Interviewer: A glutamate sits on a strand at the centre of this site, in an RWD domain-containing protein from Hymenolepis diminuta.

The target: MSLLEFEMVGIKSAIESEDQMQYEYVDDTSSQFVIQRVFARPVTYIFHIPSNYPREIPTFQYIGEEARLVNSVNAFPDTDRTLTRLFLRVIFLDYLRYNIPFPDCFMAIDPIFYLYLQNQYESSTE

The starting nanobody, numbered sequentially: DVQLQASGGGSVQAGGSLRLSCVASQNVTSFFSMGWYRQVPGSQRERVALILPVLIYYAGSVEGRFTISRDNAKNSIYLQMNNLKPEDSAVYYCRASSKKDYWGQGTQVTVSS

Predicted complex (target, then binder):
């Protein structure tokens, strides 16, 4: 099982347990993992997975209610080199923005990275 | 409970065209994704085309020949199939998805050489 296959099992399982999210995964020349979350104003995330992943890291874009793409340029630290960590950071920040508790199903994917995100974003807002 | 009704299949000569239709029992805008899949007996169902809010996907074997579209007023999606080949012969199923997958009954497409 490739790294990507392993990561997709965990992420898909977590999204399937979260009532507010749904996804499509398109495996082609370069894979696209498309996720919609529906609370507040619906948002669609598109994670672009290069064909040579993990040699090249994934990127993401999102589209809000007005259907505008927001390019995610290298806005995250190099420590987020995996699809799993990129996904967790993006979703963590989204939930934090709306003051919605981060779901246990996502926390369980990488509890150590969750603690890192908590320390990076929540403890520094004092 | 969602019902999907696929239609428009038939027999055509190679190079011909067909248009498949899939009518949903509720607003198609309520689904995150809709699409067409096909299956030849003894094989797994394969994805042919998907339509999402900002993304249209086609399998490489049909790109340039098939076009998926959606008509919200008629609660329908369509698959326009041009330049058909014998390899396109299959039962075509429409799919709609949100938290659950919903499948139509399928419509047979037969392309003769």
């Amino acid at each position: 099982m490739s790294l990507l296959e392993f990561e997709m099992v965990g992420i898909k399982s977590a999204i399937e347990s979260e009532d507010q999210m749904q996804y499509e995964y398109v495996d082609d020349t370069s894979s696209q993992f498309v996720i919609q979350r529906v609370f507040a104003r619906p948002v669609t995330y598109i994670f672009h997975i290069p064909s040579n992943y993990p040699r090249e890291i994934p990127t993401f874009q999102y589209i809000g209610e007005e259907a505008r793409l927001v390019n995610s340029v290298n806005a995250f630290p190099d420590t987020d080199r995996t699809l799993t960590r990129l996904f967790l950071r993006v979703i963590f920040l989204d939930y934090l923005r709306y003051n919605i508790p981060f779901p246990d199903c996502f926390m369980a994917i990488d509890p150590i990275f969750y603690l890192y995100l908590q320390n990076q974003y929540e403890s520094s807002t004092e | 409970d969602v019902q999907l009704q696929a239609s428009g299949g038939g027999s055509v000569q190679a190079g011909g065209s067909l248009r498949l239709s899939c009518v949903a029992s509720q607003n198609v805008t309520s689904f995150f994704s809709m699409g067409w899949y096909r299956q030849v007996p003894g094989s797994q169902r394969e994805r042919v085309a998907l339509i999402l809010p900002v993304l249209i996907y086609y399998a490489g074997s049909v790109e340039g020949r098939f076009t998926i579209s959606r008509d919200n007023a008629k609660n329908s999606i369509y698959l326009q199939m041009n330049n058909l080949k014998p390899e396109d012969s299959a039962v075509y199923y429409c799919r709609a998805s949100s938290k659950k997958d919903y499948w139509g009954q399928g419509t047979q497409v037969t392309v003769s050489s």

How do they meet?

Designer: That glutamate is the target's Glu24, and the nanobody's binding loops, the CDRs, gather around it. Every structure and outcome here is computed, not measured.

Interviewer: What about serine in place of Phe32 and phenylalanine in place of Ser33, in CDR1?

Designer: That design is a far poorer predicted binder, with no reliable pose. Originally, Phe32 covers target Gln22, Tyr23, Glu24, Val34 and Gln36, while Ser33 hydrogen-bonds to Glu24. Either loss could matter.

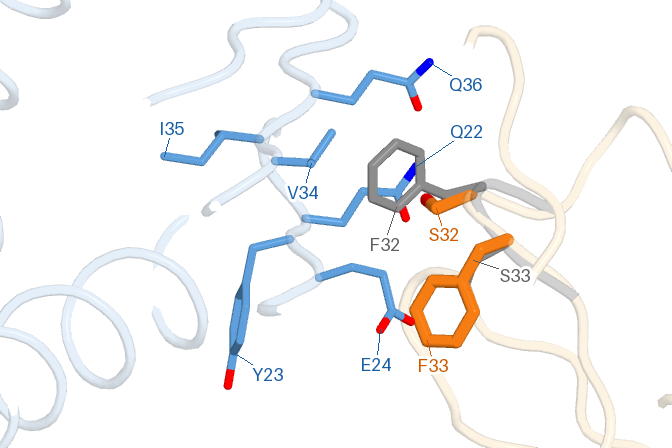
Serine at 32 and phenylalanine at 33 on the earlier pose near target Gln22 and Glu24, with old side chains gray, new orange and target residues blue. Throughout, dashed lines are the polar contacts of just the one model drawn; the text counts only contacts that most of the models share.

Interviewer: Asparagine in place of Leu50, in CDR2, and glycine in place of Ser98, in CDR3?

Designer: A poorer predicted binder. Leu50 grazes target Glu24 and Val26, whereas asparagine makes no lasting contact. Glycine, like serine, only brushes target Gln22. Such faint contacts explain little.

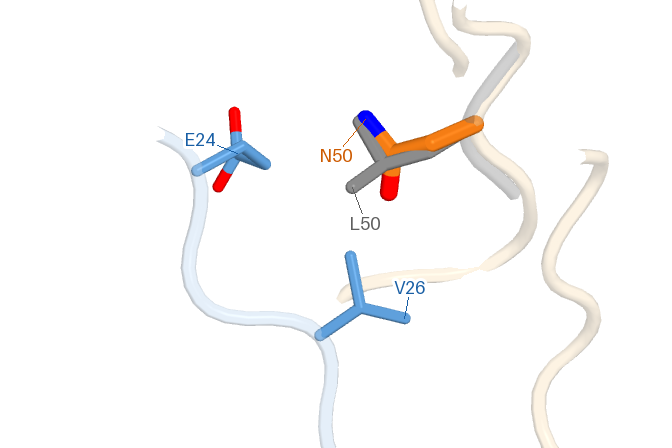
Asparagine at 50 with target Glu24 and Val26.

Interviewer: The same asparagine with tyrosine in place of Lys99, in CDR3?

Designer: This is a much poorer predicted binder, without a dependable pose. Lys99 hydrogen-bonds to the target backbone at Ile15, Glu18 and Met21, which a rigid ring probably cannot imitate.

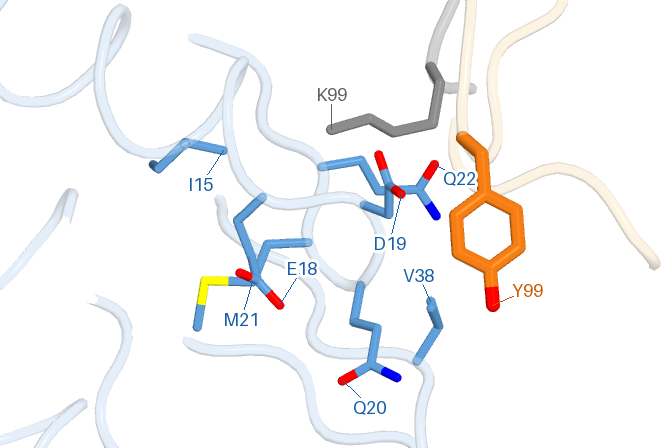
Tyrosine at 99 with target Ile15, Glu18 and Met21.

Interviewer: Just asparagine in place of Lys99?

Designer: Alone, that makes a poorer predicted binder. Asparagine finds no stable contact, suggesting that this backbone pocket needs lysine's reach and positive charge.

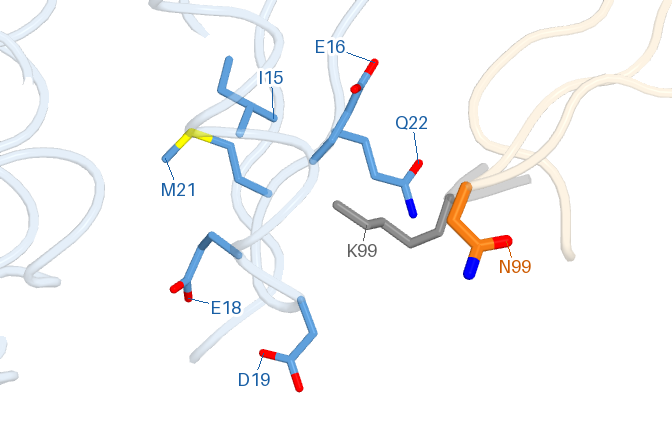
Asparagine at 99 with target Ile15, Glu18 and Met21.

Interviewer: Phenylalanine in place of Leu50?

Designer: The result is a poorer predicted binder. The ring rests against target Glu24 and Val26, but Lys99's backbone loses its hydrogen bond to target Gln22. Extra bulk may shift the fit.

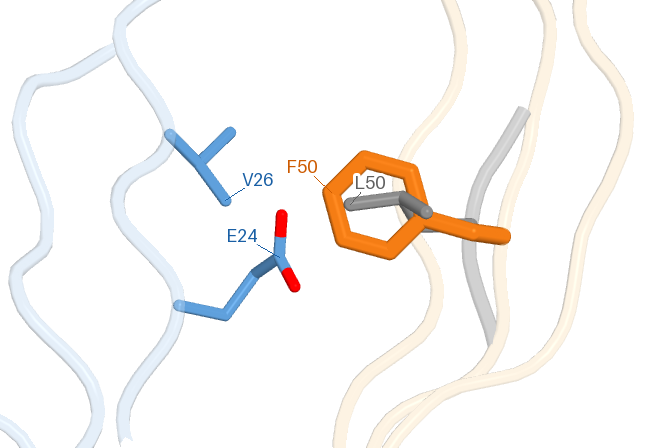
Phenylalanine at 50 with target Glu24 and Val26.

Interviewer: Isoleucine in place of Ser33?

Designer: That swap alone gives a far poorer predicted binder, with no trustworthy pose. Isoleucine is larger and has no hydroxyl to offer target Glu24, so this spot probably needs something small and polar.

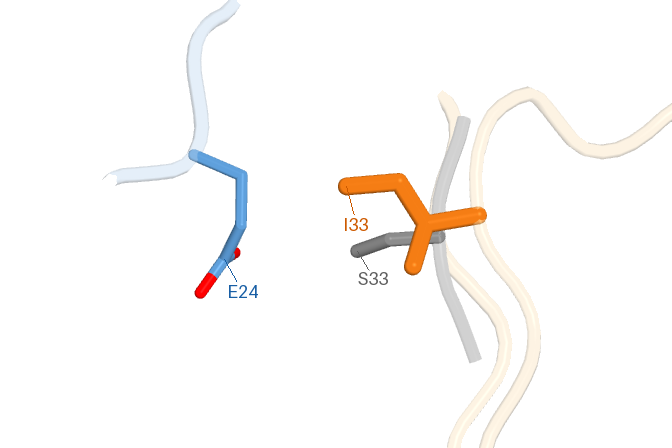
Isoleucine at 33 with target Glu24.

Interviewer: Isoleucine in place of Phe32, and histidine in place of Leu50?

Designer: A much poorer predicted binder, its placement uncertain. Losing Phe32's broad, flat face may be responsible, though histidine could contribute.

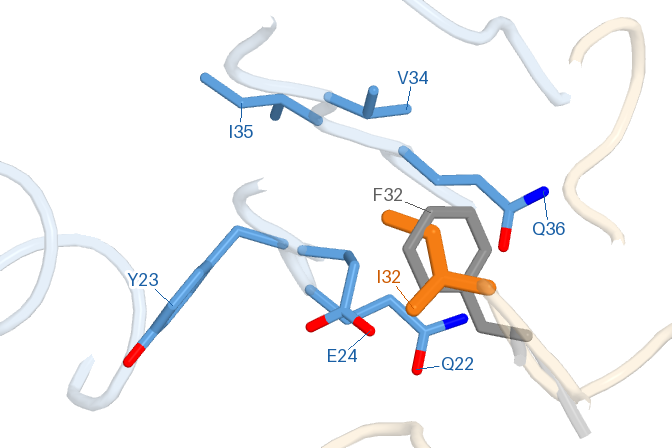
Isoleucine at 32 with target Gln22, Glu24, Val34 and Gln36.

Interviewer: Within CDR3, asparagine in place of Arg95 and tyrosine in place of Lys99?

Designer: It is a far poorer predicted binder, and no convincing pose emerges. The swaps remove both Arg95's salt bridge to target Glu24 and the lysine that grips the target backbone.

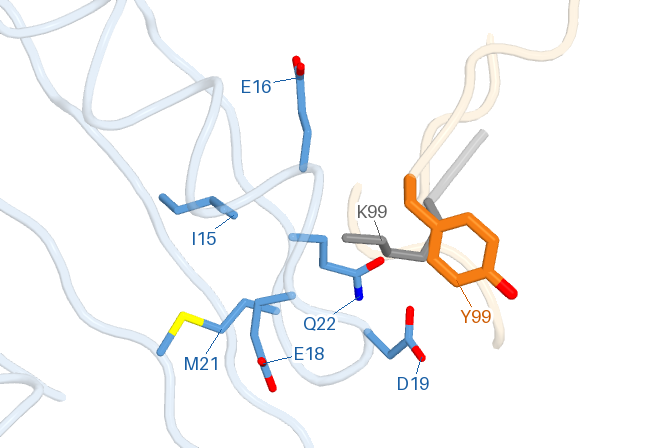
Tyrosine at 99 on the earlier pose, near target Ile15, Glu18 and Met21.

Interviewer: Lysine in place of Ser97, also in CDR3?

Designer: This is a better predicted binder and becomes the running best. Serine only skims target Glu24, while lysine hydrogen-bonds to the backbone of target Tyr23. Its charge plausibly suits the acidic surroundings too. The gain comes despite Lys99's backbone releasing target Gln22.

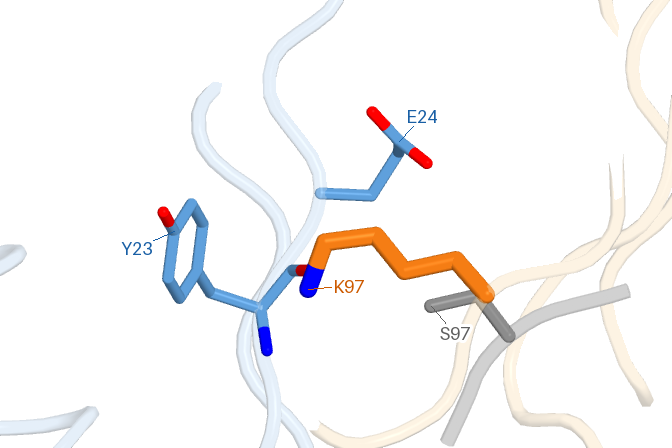
Lysine at 97 with target Tyr23 and Glu24.

Interviewer: From there, leucine in place of both Lys97 and Lys99?

Designer: A far poorer predicted binder, lacking a credible pose. Leucine side chains cannot make the lysines' hydrogen bonds to the target backbone, or complement the nearby acids.

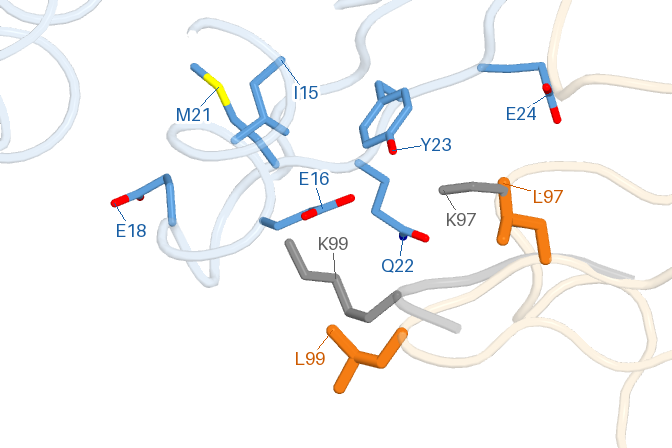
Leucines at 97 and 99 on the earlier pose, near target Glu18, Met21 and Tyr23.

Interviewer: Lysine in place of Ser33, with tryptophan in place of Leu55, in CDR2?

Designer: Together they make a much poorer predicted binder with no settled pose. Ser33 bonds to target Glu24, and Leu55 nestles against target Ile46 and Ile63. Either larger replacement might crowd the interface.

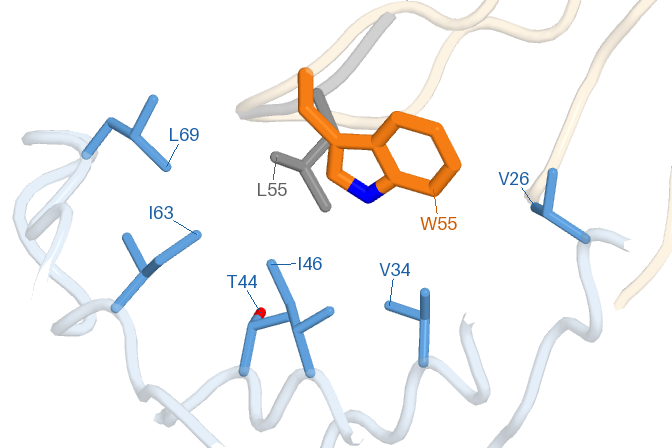
Tryptophan at 55 on the earlier pose, near target Ile46 and Ile63.

Interviewer: Tyrosine in place of Arg95, and histidine in place of Lys97?

Designer: The design is a far poorer predicted binder. Tyrosine hydrogen-bonds to target Glu24 and histidine keeps the bond to target Tyr23, but the salt bridge goes, as does Lys99's bond to target Ile15. Hydrogen bonds apparently don't make up for charge here.

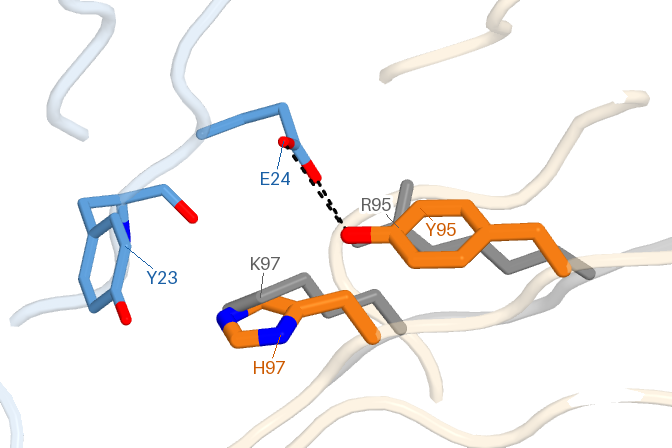
Tyrosine at 95 and histidine at 97 with target Tyr23 and Glu24.

Interviewer: In CDR2, threonine in place of Leu52 and glutamate in place of Val54?

Designer: That is a poorer predicted binder. Threonine gives up leucine's contact with target Val34. Glutamate still touches target Ile63 and adds a hydrogen bond to target Thr44, but this largely greasy patch may disfavor polar groups.

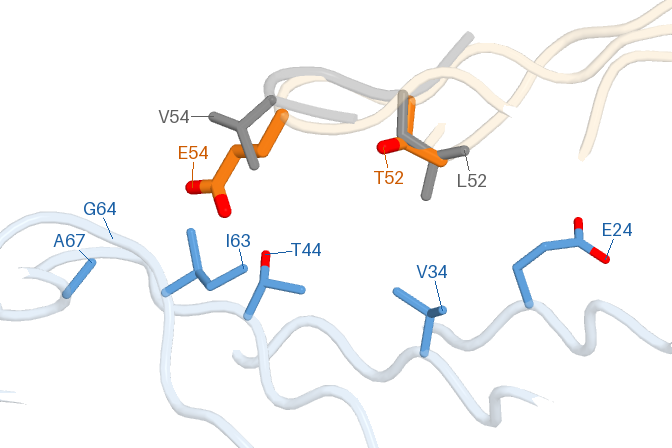
Threonine at 52 and glutamate at 54 with target Val34, Thr44 and Ile63.

Interviewer: Valine in place of Pro53, in CDR2, and asparagine in place of Ser98?

Designer: They give a better predicted binder, and both join the running best. Proline hardly reaches target Gln36, whereas valine leans on target Thr44. Asparagine turns a glancing contact with target Gln22 into a hydrogen bond. Lys99 also regains its backbone bond there and meets target Asp19. Either swap could be responsible.

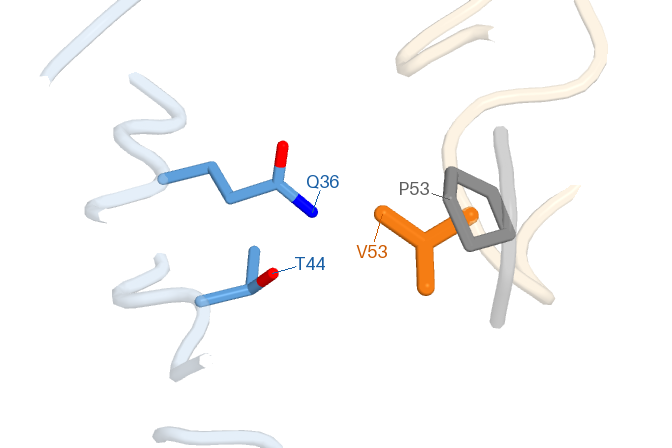
Valine at 53 with target Gln36 and Thr44.

Interviewer: Glutamate in place of Leu55, and glutamine in place of Arg95?

Designer: A much poorer predicted binder. Neither newcomer holds a contact, so Leu55's hydrophobic packing and Arg95's salt bridge both vanish. Lys97 pairs with target Glu24 instead, but Ser33 lets go of it.

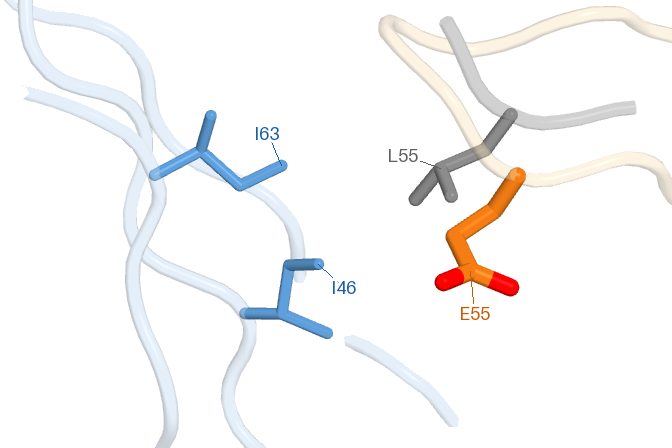
Glutamate at 55 with target Ile46 and Ile63.

Interviewer: Phenylalanine in place of Leu52 and isoleucine in place of Tyr57, both in CDR2?

Designer: This pair yields a far poorer predicted binder. Phenylalanine keeps leucine's contacts, and isoleucine still touches target Val26, but tyrosine's hydrogen bond to target Gln32 disappears. The binder's Val53 and Leu55 lose packing too, hinting at a displaced loop.

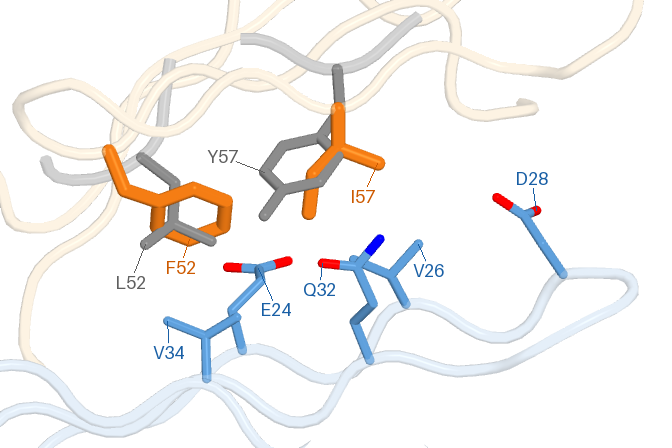
Phenylalanine at 52 and isoleucine at 57 with target Val26, Gln32 and Val34.

Interviewer: Valine in place of Leu52, and methionine in place of Val54?

Designer: A better predicted binder, so both enter the running best. Valine preserves contact with target Glu24 and Val34. Methionine reaches target Ile63 as well as Ala67, which Val54 already touches. That wider nonpolar cover may help, though the swaps aren't separated. The binder's framework Arg47 loses its bond to target Tyr25's backbone.

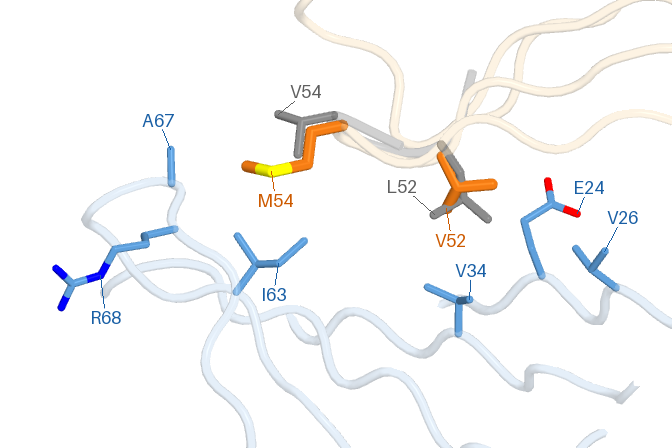
Valine at 52 and methionine at 54 with target Val34, Ile63 and Ala67.

Interviewer: Leucine in place of Phe32, and lysine in place of Leu50?

Designer: It is a far poorer predicted binder. Lysine gains a salt bridge to target Glu24, but leucine misses target Val34, and the binder's Asn98 loses its bond to target Gln22. More positive charge evidently isn't always enough.

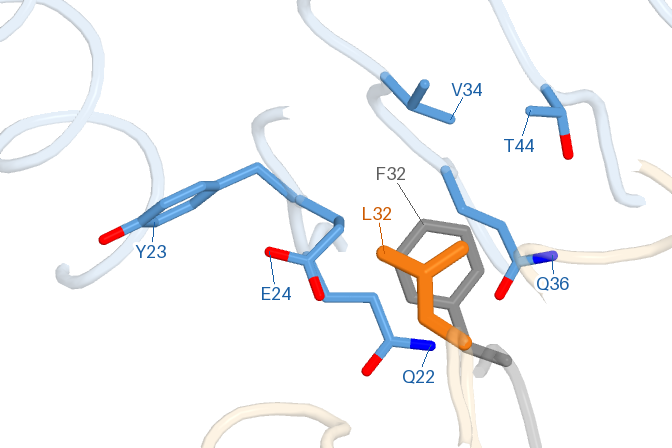
Leucine at 32 with target Gln22, Glu24, Val34 and Gln36.

Interviewer: Which design is best overall?

Designer: The one carrying Val52, Val53, Met54, Lys97 and Asn98. It is a far better predicted binder than the start, with a confidently modelled interface.

Its sequence: DVQLQASGGGSVQAGGSLRLSCVASQNVTSFFSMGWYRQVPGSQRERVALIVVMLIYYAGSVEGRFTISRDNAKNSIYLQMNNLKPEDSAVYYCRAKNKKDYWGQGTQVTVSS

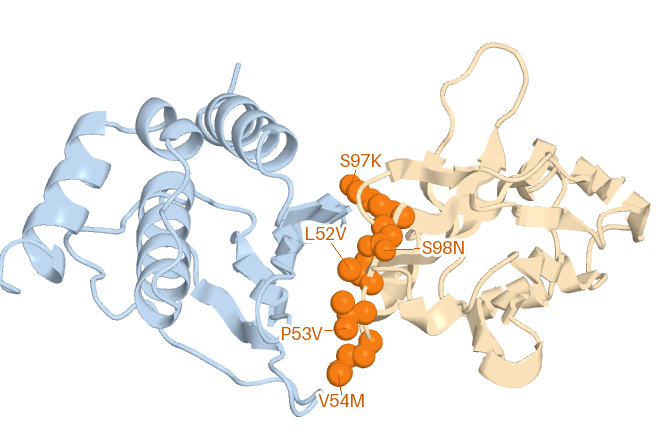
The final complex, target pale blue and binder pale orange, with changed side chains as orange spheres.

Interviewer: What does this target want from a binder?

Designer: The predictions favor small, polar Ser33 and positive Arg95 at target Glu24, with aromatic Phe32 lying across the strands. Long, charged Lys97 and Lys99 bond to the target backbone, while polar Asn98 engages target Gln22. Positions 52 to 55 suit aliphatic side chains against target Val34, Thr44, Ile46, Ile63 and Ala67. At the edge, Tyr57 bonds to target Gln32 and Arg47 pairs with target Asp28.

They argue against enlarging Ser33, shrinking Phe32, replacing Leu50, stripping CDR3's positive charges or putting acids on the hydrophobic patch, though much of that evidence comes from paired swaps.